# A nanobody against a hemerythrin-like protein

A methionine on one of the target's helices lay at the heart of the site, its flexible, oily side chain surrounded by nanobody residues. The target was a hemerythrin-like metal-binding protein, and the site combined hydrophobic patches with charged side chains. All structures and outcomes here were computed, and none was checked by experiment.

Target sequence: MALMVWNDKFSVGVKELDDHHKKLVALVNELHDAMKVGKTKEIMDDIIARLTDYTKFHFLAEEKYMVKYSYPQYTQHKLEHDKFTEKVLQFQKDLKDGKFAISMEIMTFLKDWLINHISGSDKKYGPFFNEHGLK

Starting nanobody: QVQLVESGGGLVQAGGSLRLSCAASGYIDGIDFMGWFRQAPGKEREGVAAMNDDLEISLYADSVKGRFTISRDKGKNTVYLQMDSLKPEDTATYYCAALRSRNYYEATYQWGQGTQVTVSS

Backbone model:
Amino acid sequence: MALMVWNDKFSVGVKELDDHHKKLVALVNELHDAMKVGKTKEIMDDIIARLTDYTKFHFLAEEKYMVKYSYPQYTQHKLEHDKFTEKVLQFQKDLKDGKFAISMEIMTFLKDWLINHISGSDKKYGPFFNEHGLK
Amino acid sequence: QVQLVESGGGLVQAGGSLRLSCAASGYIDGIDFMGWFRQAPGKEREGVAAMNDDLEISLYADSVKGRFTISRDKGKNTVYLQMDSLKPEDTATYYCAALRSRNYYEATYQWGQGTQVTVSS
Repeated sequence: MALMVWNDKFSVGVKELDDHHKKLVALVNELHDAMKVGKTKEIMDDIIARLTDYTKFHFLAEEKYMVKYSYPQYTQHKLEHDKFTEKVLQFQKDLKDGKFAISMEIMTFLKDWLINHISGSDKKYGPFFNEHGLK
Repeated sequence: QVQLVESGGGLVQAGGSLRLSCAASGYIDGIDFMGWFRQAPGKEREGVAAMNDDLEISLYADSVKGRFTISRDKGKNTVYLQMDSLKPEDTATYYCAALRSRNYYEATYQWGQGTQVTVSS
């Protein structure tokens, strides 16, 4: 059973960004499934690296549109992105120590952060982007 | 907040078994993982086993894999650690832990008071 199931209520009203969010959900589910079956640390590290890379790509896409259209809450939104990135980099550093608990902490953080960011902060930009012709 | 109460520790001979229990009460919503850590004298606290809320993930330290089994009874909000084939190096204070997200950026542990497990050779 997937940990996170995409629901149309998560849509932000912009197809490109919805597609990014679906991919992020899929990557978190991939990590969950790898933990469920006990995949090796190397496989877990690879999934986390791919998730991190895709998240950076996704954040740049959002921020590009926010700058292009002068989104009023850009600074606050970017702060959330920067805090996520800082946290994930710290997790990756701690993972090299091989600590048992980091896998739990990463999963808990990713699940909770992603759902709340998409459903909260990302939802706020949808009407604004739509007004500027981005759908 | 959540309160975690451990039981089941004791003295056992090498090769023996113990079953630890941890009952959770209070605010249990939002707990993503429950499990066990241990700390031997002079050593850092280390993770032993944990199980997530949907009961699909069981995690074990390499040193206990195949010997320890974690399980949960969601109706009683209780996590168990069945410890078989115990070795003297398993001697430690065992702490129940619950991990939850605090504010989307932080995962925090809630800890029990600990229960002593002593394995004599």

Residues are numbered sequentially along each chain, without an antibody numbering scheme. The methionine was the target's Met104. The nanobody's CDR2 loop reached toward target His32, Met35 and Lys36, CDR1 touched target Met104 and Thr108, and CDR3 stretched from target Glu105 to Trp113. Each round made changes to the template, meaning the best nanobody so far, and was compared with it.

## CDR2 and the hydrophobic patch

Round 1 changed isoleucine 57 to asparagine in CDR2 and leucine 99 to threonine in CDR3, and scored far below the template. The isoleucine had rested on target His32, Met35 and Lys36, and the leucine on target Met104 and Glu105. The variant could not be placed with confidence. Losing hydrophobic surface was a plausible cause, though neither change could be blamed individually.

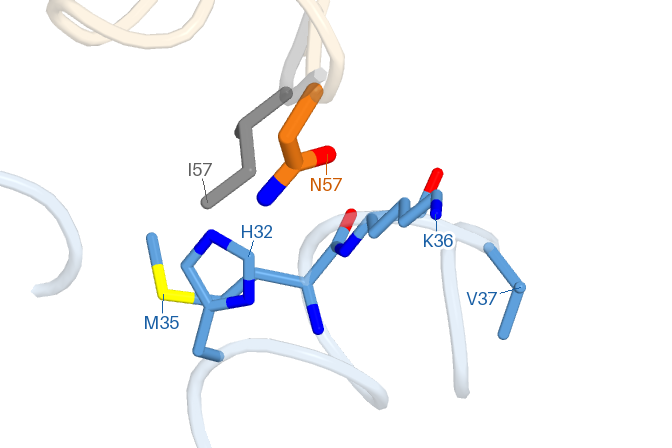
Isoleucine 57 to asparagine, laid onto the earlier pose near target His32, Met35 and Lys36, with the old side chain gray, the new one orange and target residues blue. Here and below, any dashes link polar atoms that lie close in one sampled model; some don't hold up in repeat predictions, and the text doesn't count them.

In round 2, alanine 50 to asparagine was predicted to be very harmful. This CDR2 alanine had sat against target Phe100, and its replacement left no reliable pose. A polar amide probably suited that spot poorly, since an aromatic ring does little to replace its hydrogen bonds with water.

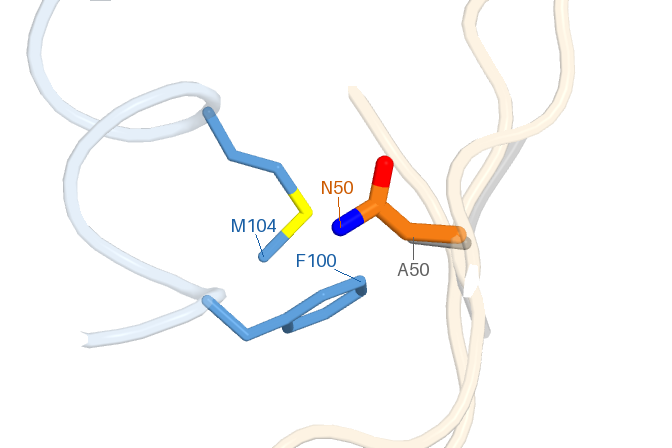
Alanine 50 to asparagine, laid onto the earlier pose beside target Phe100 and Met104.

Round 3, isoleucine 57 to proline, also scored far below the template, and its placement was uncertain. Proline restricts the backbone and has a short reach, so it may have served poorly against target His32, Met35 and Lys36. The starting design remained the template.

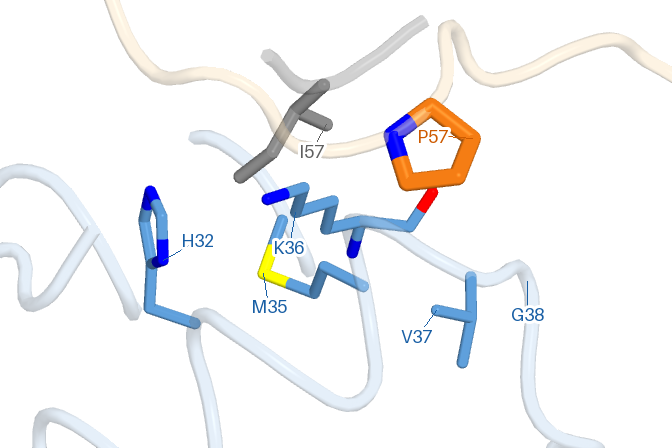
Isoleucine 57 to proline, laid onto the earlier pose near target His32, Met35 and Lys36.

## CDR3 and its neighbours

With tyrosine 105 to tryptophan and tyrosine 109 to threonine, both in CDR3, round 4 was predicted to bind more weakly. The tryptophan kept the tyrosine's contacts with target Lys83 and Trp113, reached target Phe84 and Phe109, and made a backbone hydrogen bond to target Lys87. However, the threonine gave up the packing on target Met104 and Glu105 and the hydrogen bond to that glutamate. Binder Tyr104 also lost its hydrogen bond to target Asn116. These losses may have outweighed the larger ring's gains.

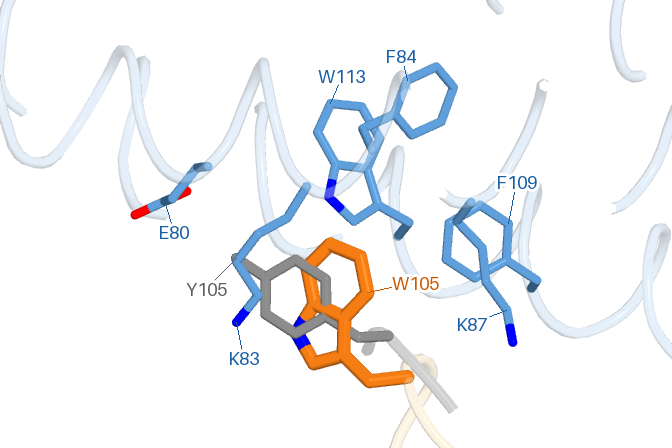
Tyrosine 105 to tryptophan among target Lys83, Phe84, Lys87, Phe109 and Trp113.

Round 5 changed leucine 99 to tyrosine and scored above the template, replacing it. The leucine had touched target Met104 and Glu105, whereas the tyrosine packed only on the glutamate. The contacts alone did not explain the gain.

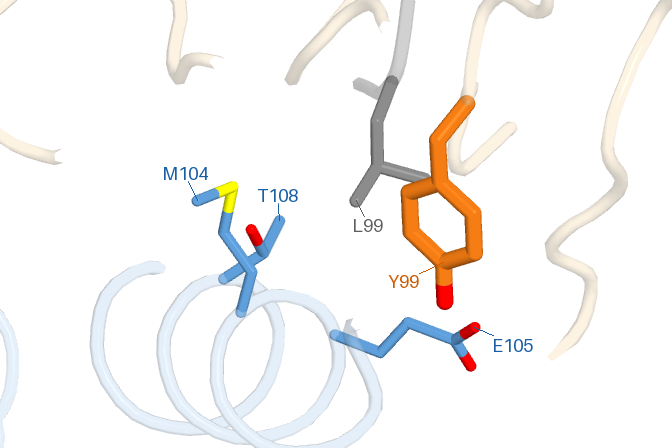
Leucine 99 to tyrosine beside target Met104, Glu105 and Thr108.

Round 6 paired alanine 50 to valine with tyrosine 105 to glutamate, a combination predicted to be harmless but not kept. The valine stayed on target Phe100 and traded target Met104 for Ala101. The glutamate formed a salt bridge with target Lys83, replacing the ring's packing on target Lys83, Phe109 and Trp113 and its hydrogen bond to the tryptophan. Binder Tyr104 again lost its bond to target Asn116, but gained a backbone bond to target Lys87. Gains and losses may have balanced.

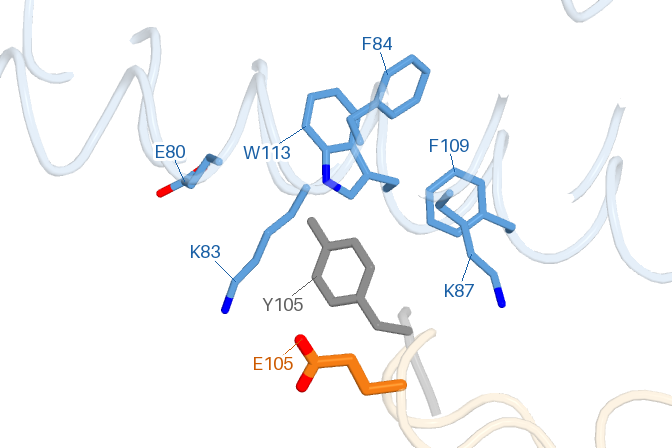
Tyrosine 105 to glutamate near target Lys83, Phe109 and Trp113.

Phenylalanine 33 to tyrosine in CDR1 and leucine 59 to valine in CDR2 made up round 7, which scored below the template. The new tyrosine kept target Ala101 and Met104 but lost Glu105, while the valine added target Phe100 to its contacts with Ala101 and Met104. In CDR3, binder Tyr105 stopped packing on target Phe109 and Trp113, and binder Tyr109 on target Glu105. The cost may therefore have arisen away from the changed residues.

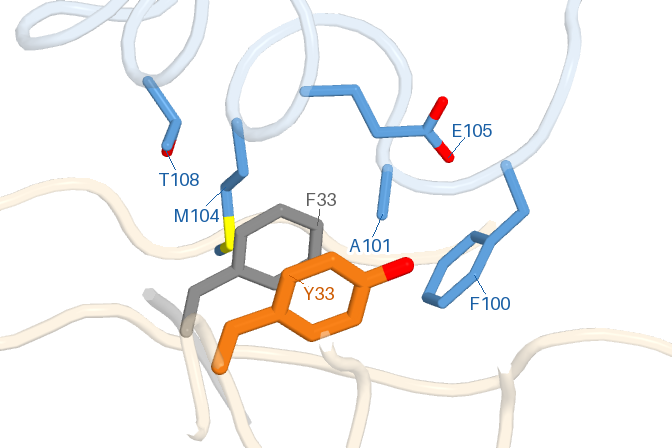
Phenylalanine 33 to tyrosine near target Ala101, Met104 and Glu105.

Round 8 combined asparagine 52 to serine and isoleucine 57 to leucine in CDR2 with tyrosine 105 to phenylalanine, and was predicted to bind more tightly. The serine only grazed target Met104, which the asparagine had packed against. The leucine also left Met104 but retained target His32, Met35 and Lys36. The phenylalanine, lacking a hydroxyl, lost the hydrogen bond to target Trp113, yet kept the ring's packing and added target Lys87. All three changes entered the template, with no way to divide the credit.

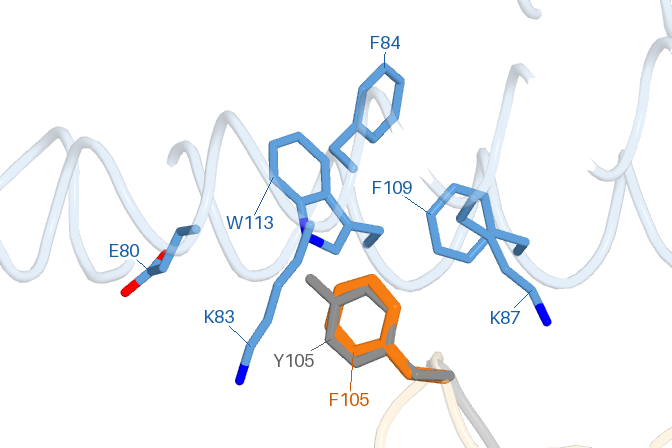
Tyrosine 105 to phenylalanine among target Lys83, Lys87, Phe109 and Trp113.

## The CDR2 loop and the centre of the site

In round 9, leucine 57 to arginine scored far below the template and gave no trustworthy pose. The leucine had covered target His32, Met35 and Lys36. A positive charge there, beside a lysine and against a methionine, was probably a poor substitute for a branched hydrocarbon.

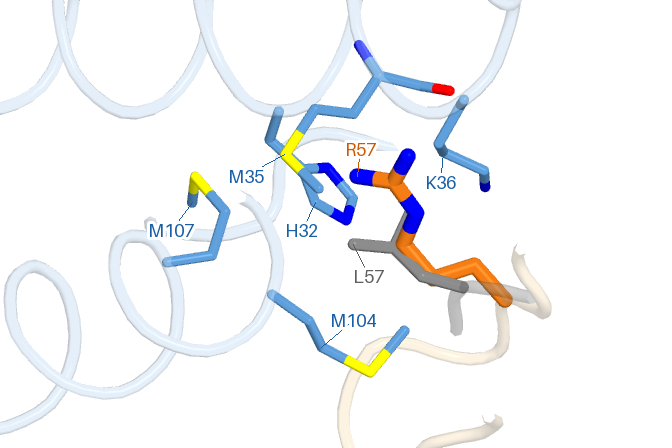
Leucine 57 to arginine, laid onto the earlier pose near target His32, Met35 and Lys36.

Round 10 changed serine 52 to phenylalanine and serine 58 to glycine, both in CDR2, and the pair was predicted to be harmful. Each serine had brushed target Met104. The glycine made no lasting contact, while the ring packed on target Met35, Met104 and Met107. Nearby, binder Leu55 lost target Leu3 and Met107, and its backbone hydrogen bond to target His32 gave way to packing. The ring may have gained its contacts at that neighbour's expense.

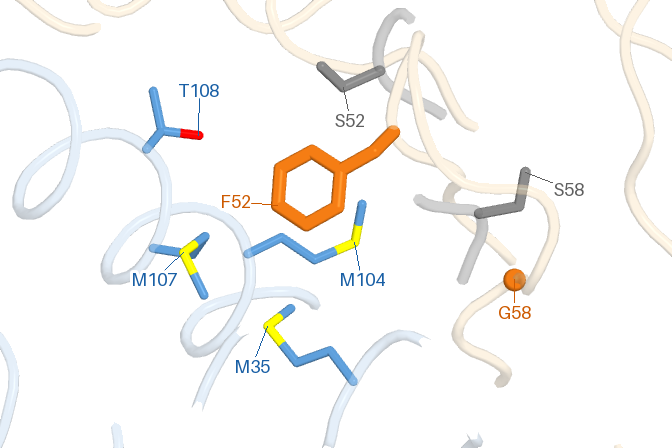
Serine 52 to phenylalanine and serine 58 to glycine near target Met35, Met104 and Met107.

Round 11 took serine 52 to phenylalanine, glutamate 56 to tyrosine and phenylalanine 105 to tyrosine, and scored below the template. The CDR2 glutamate's salt bridge to target Lys36 vanished with nothing in its place. Binder Tyr105 hydrogen-bonded to target Trp113 and swapped packing on target Lys87 for a backbone bond. Binder Phe52 lay on target Met104 and Met107, and binder Leu55 again lost Met107 and its bond to target His32. That repetition suggested crowding by the ring, although it was never tested alone.

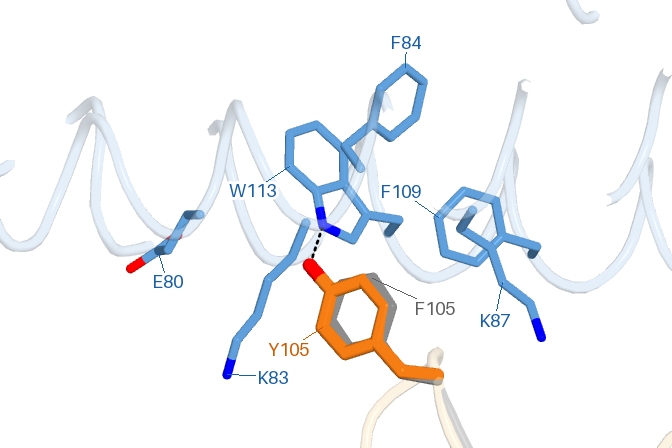
Phenylalanine 105 to tyrosine near target Lys83, Lys87, Phe109 and Trp113.

Round 12 tested phenylalanine 33 to tyrosine by itself, and it was predicted to weaken binding. The ring still packed on target Ala101, Met104 and Glu105, and its hydroxyl even added a hydrogen bond to the glutamate. But binder Tyr109 lost its packing on that same glutamate, as in round 7. The hydroxyl may have disturbed an existing fit, so that the extra bond brought no net benefit.

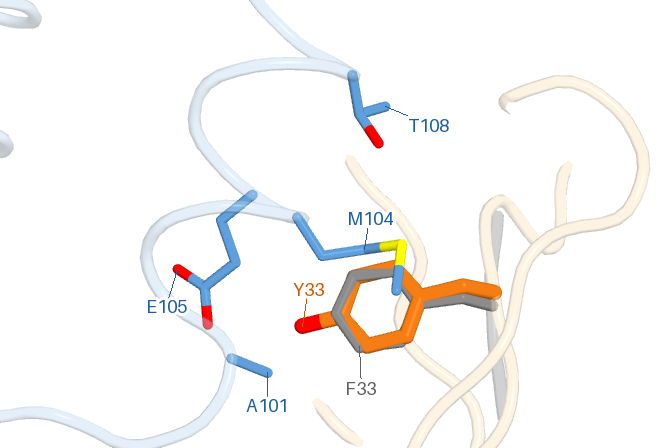
Phenylalanine 33 to tyrosine beside target Ala101, Met104 and Glu105.

Leucine 55 to tyrosine, the CDR2 change of round 13, scored below the template. The tyrosine preserved the contact with target Leu3 and the backbone bond to target His32, but exchanged target Met107 for Thr108. Leucine's branched shape probably fitted the methionine better than a flat ring did.

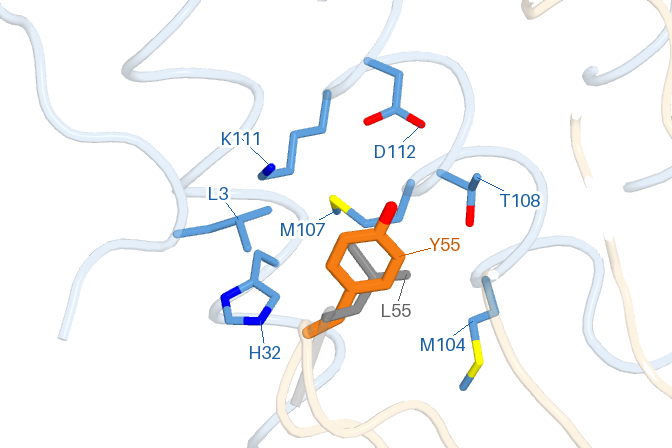
Leucine 55 to tyrosine near target Leu3, His32, Met107 and Thr108.

Round 14 made three CDR2 changes, aspartate 54 to glutamate, leucine 57 to valine and serine 58 to leucine, and scored level with the template, which was retained. Where the aspartate had skimmed target Leu3, the longer glutamate reached a salt bridge with target Lys111. The valine held target Met35 and Lys36 and traded target His32 for Met104, while binder position 58 stayed marginal. Valine thus seemed tolerable, at least in this company.

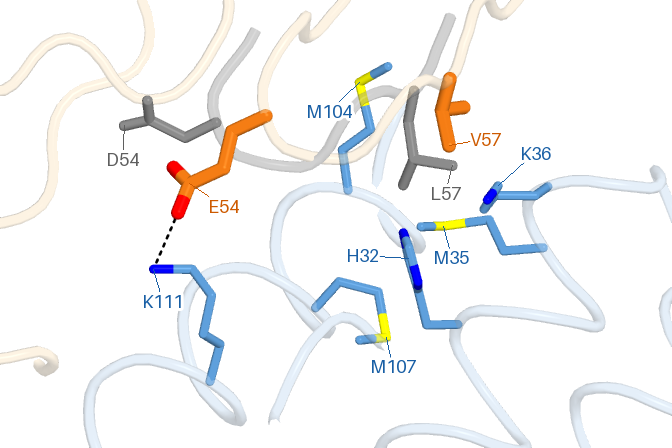
Leucine 57 to valine and aspartate 54 to glutamate near target Met35, Lys36, Met104 and Lys111.

## Around the target's Thr108 and Asp112

Round 15 brought together leucine 55 to asparagine, serine 101 to tyrosine and phenylalanine 105 to tyrosine, and was predicted to bind more weakly. The asparagine lost the leucine's hold on target Leu3, His32 and Met107. In CDR3, the serine had hardly reached target Thr108, whereas binder Tyr101 packed on target Thr108, Phe109 and Asp112. Binder Tyr104 left that aspartate, and binder Tyr105 retained only target Lys83, now with a hydrogen bond. The new packing apparently did not repay these losses.

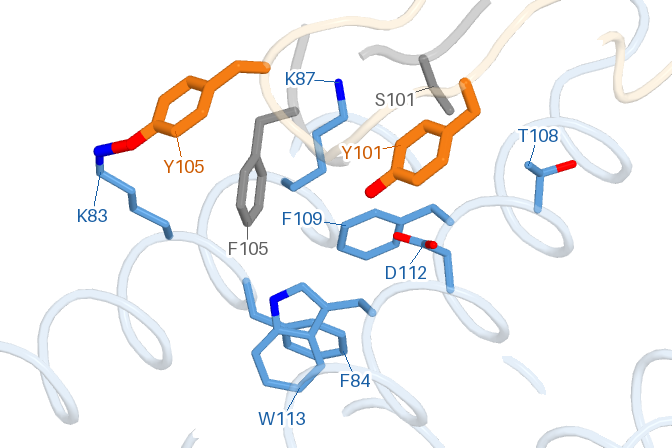
Phenylalanine 105 to tyrosine and serine 101 to tyrosine near target Lys83, Thr108, Phe109, Asp112 and Trp113.

In round 16, aspartate 32 to arginine in CDR1 and alanine 107 to threonine in CDR3 were together predicted to be helpful, and both joined the template. The binder's aspartate had packed on target Thr108 with its negative charge close to target Asp112. Arginine kept the packing and turned that repulsion into a salt bridge. Binder Ser52 also settled onto target Met104, and binder Leu55 onto target Thr108. The threonine, like the alanine, scarcely met target Lys87, so the charge reversal was the likelier cause, though it was not isolated.

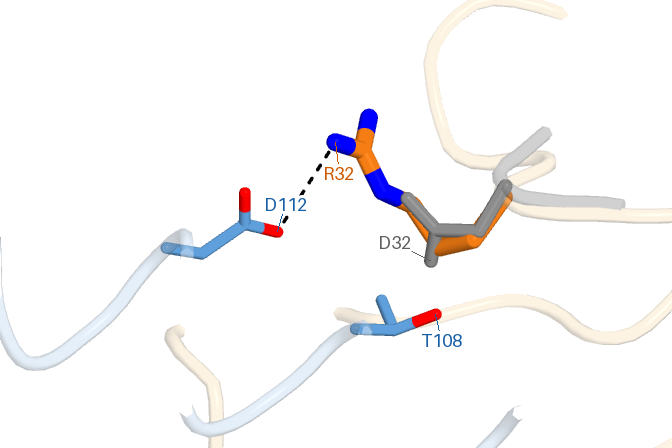
Aspartate 32 to arginine beside target Thr108 and Asp112.

Round 17 changed arginine 32 to glycine, leucine 55 to threonine and leucine 57 to proline, and scored below the template. The glycine forfeited the salt bridge to target Asp112, the threonine kept only target Met107, and the proline made just glancing contacts with target Met35, Lys36 and Met104. Binder Tyr104 also came off target Phe109, Asp112 and Trp113. Scattered new CDR3 contacts evidently did not compensate for shortening three well-placed side chains.

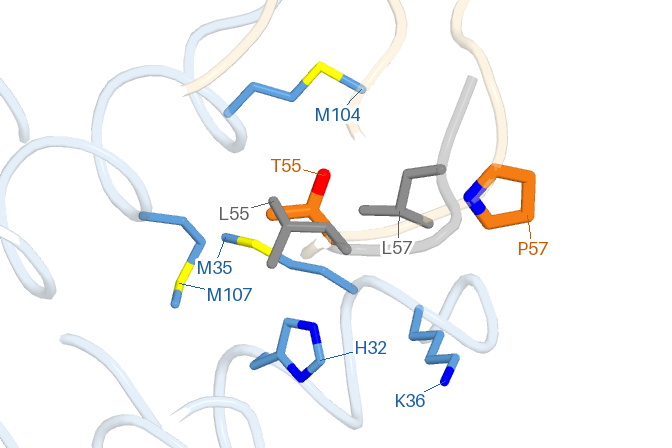
Leucine 55 to threonine and leucine 57 to proline, with the old binder laid onto the new pose, near target His32, Met35, Lys36 and Met107.

Round 18 changed arginine 32 to lysine, serine 58 to alanine and tyrosine 99 to phenylalanine, and was predicted to bind about as tightly as the template, which stayed in place. The lysine preserved the packing on target Thr108 and the salt bridge to target Asp112. The phenylalanine still lay on target Glu105, and the alanine was as peripheral as the serine. This suggested that the charge at binder position 32 and the ring at 99 mattered more than the exact residues.

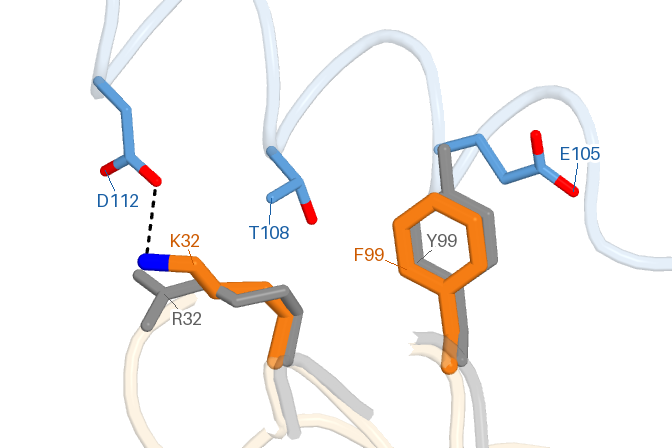
Arginine 32 to lysine and tyrosine 99 to phenylalanine near target Glu105, Thr108 and Asp112.

## The whole interface

The best design came from round 16. It carried Arg32, Ser52, Leu57, Tyr99, Phe105 and Thr107, scored far above the starting nanobody, and had a confidently predicted interface.

Final nanobody: QVQLVESGGGLVQAGGSLRLSCAASGYIDGIRFMGWFRQAPGKEREGVAAMSDDLELSLYADSVKGRFTISRDKGKNTVYLQMDSLKPEDTATYYCAAYRSRNYFETTYQWGQGTQVTVSS

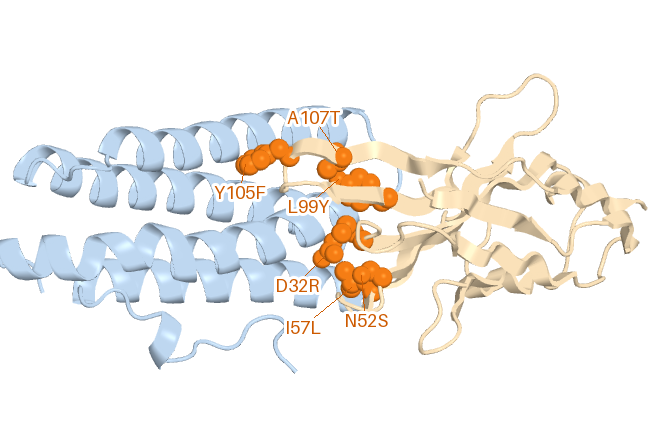
The final complex, with the target pale blue, the binder pale orange and side chains that differ from the start as orange spheres.

The predictions favored a close hydrophobic fit around target Phe100, Ala101 and Met104, with binder Phe33, Phe37 and Leu59 and a small nonpolar residue at binder position 50. In CDR2 they favored a branched aliphatic side chain at 57 against target Met35 and Lys36, and leucine at 55 against target Leu3 and Met107, with a compact neighbour at 52.

In CDR3, the favored design placed a ring at 99 and Tyr109 against target Glu105, with Tyr104 and Phe105 around target Phe109 and Trp113. Glutamate at binder position 105 was tolerated in one combination. Charges were best matched, with arginine or lysine at binder position 32 facing target Asp112, and binder Glu56 facing target Lys36.

The predictions argued against asparagine at binder position 50, proline or arginine at 57, tyrosine at 33 or 55, and probably a bulky ring at 52. New contacts tended not to pay when they came with the loss of a neighbour's existing ones.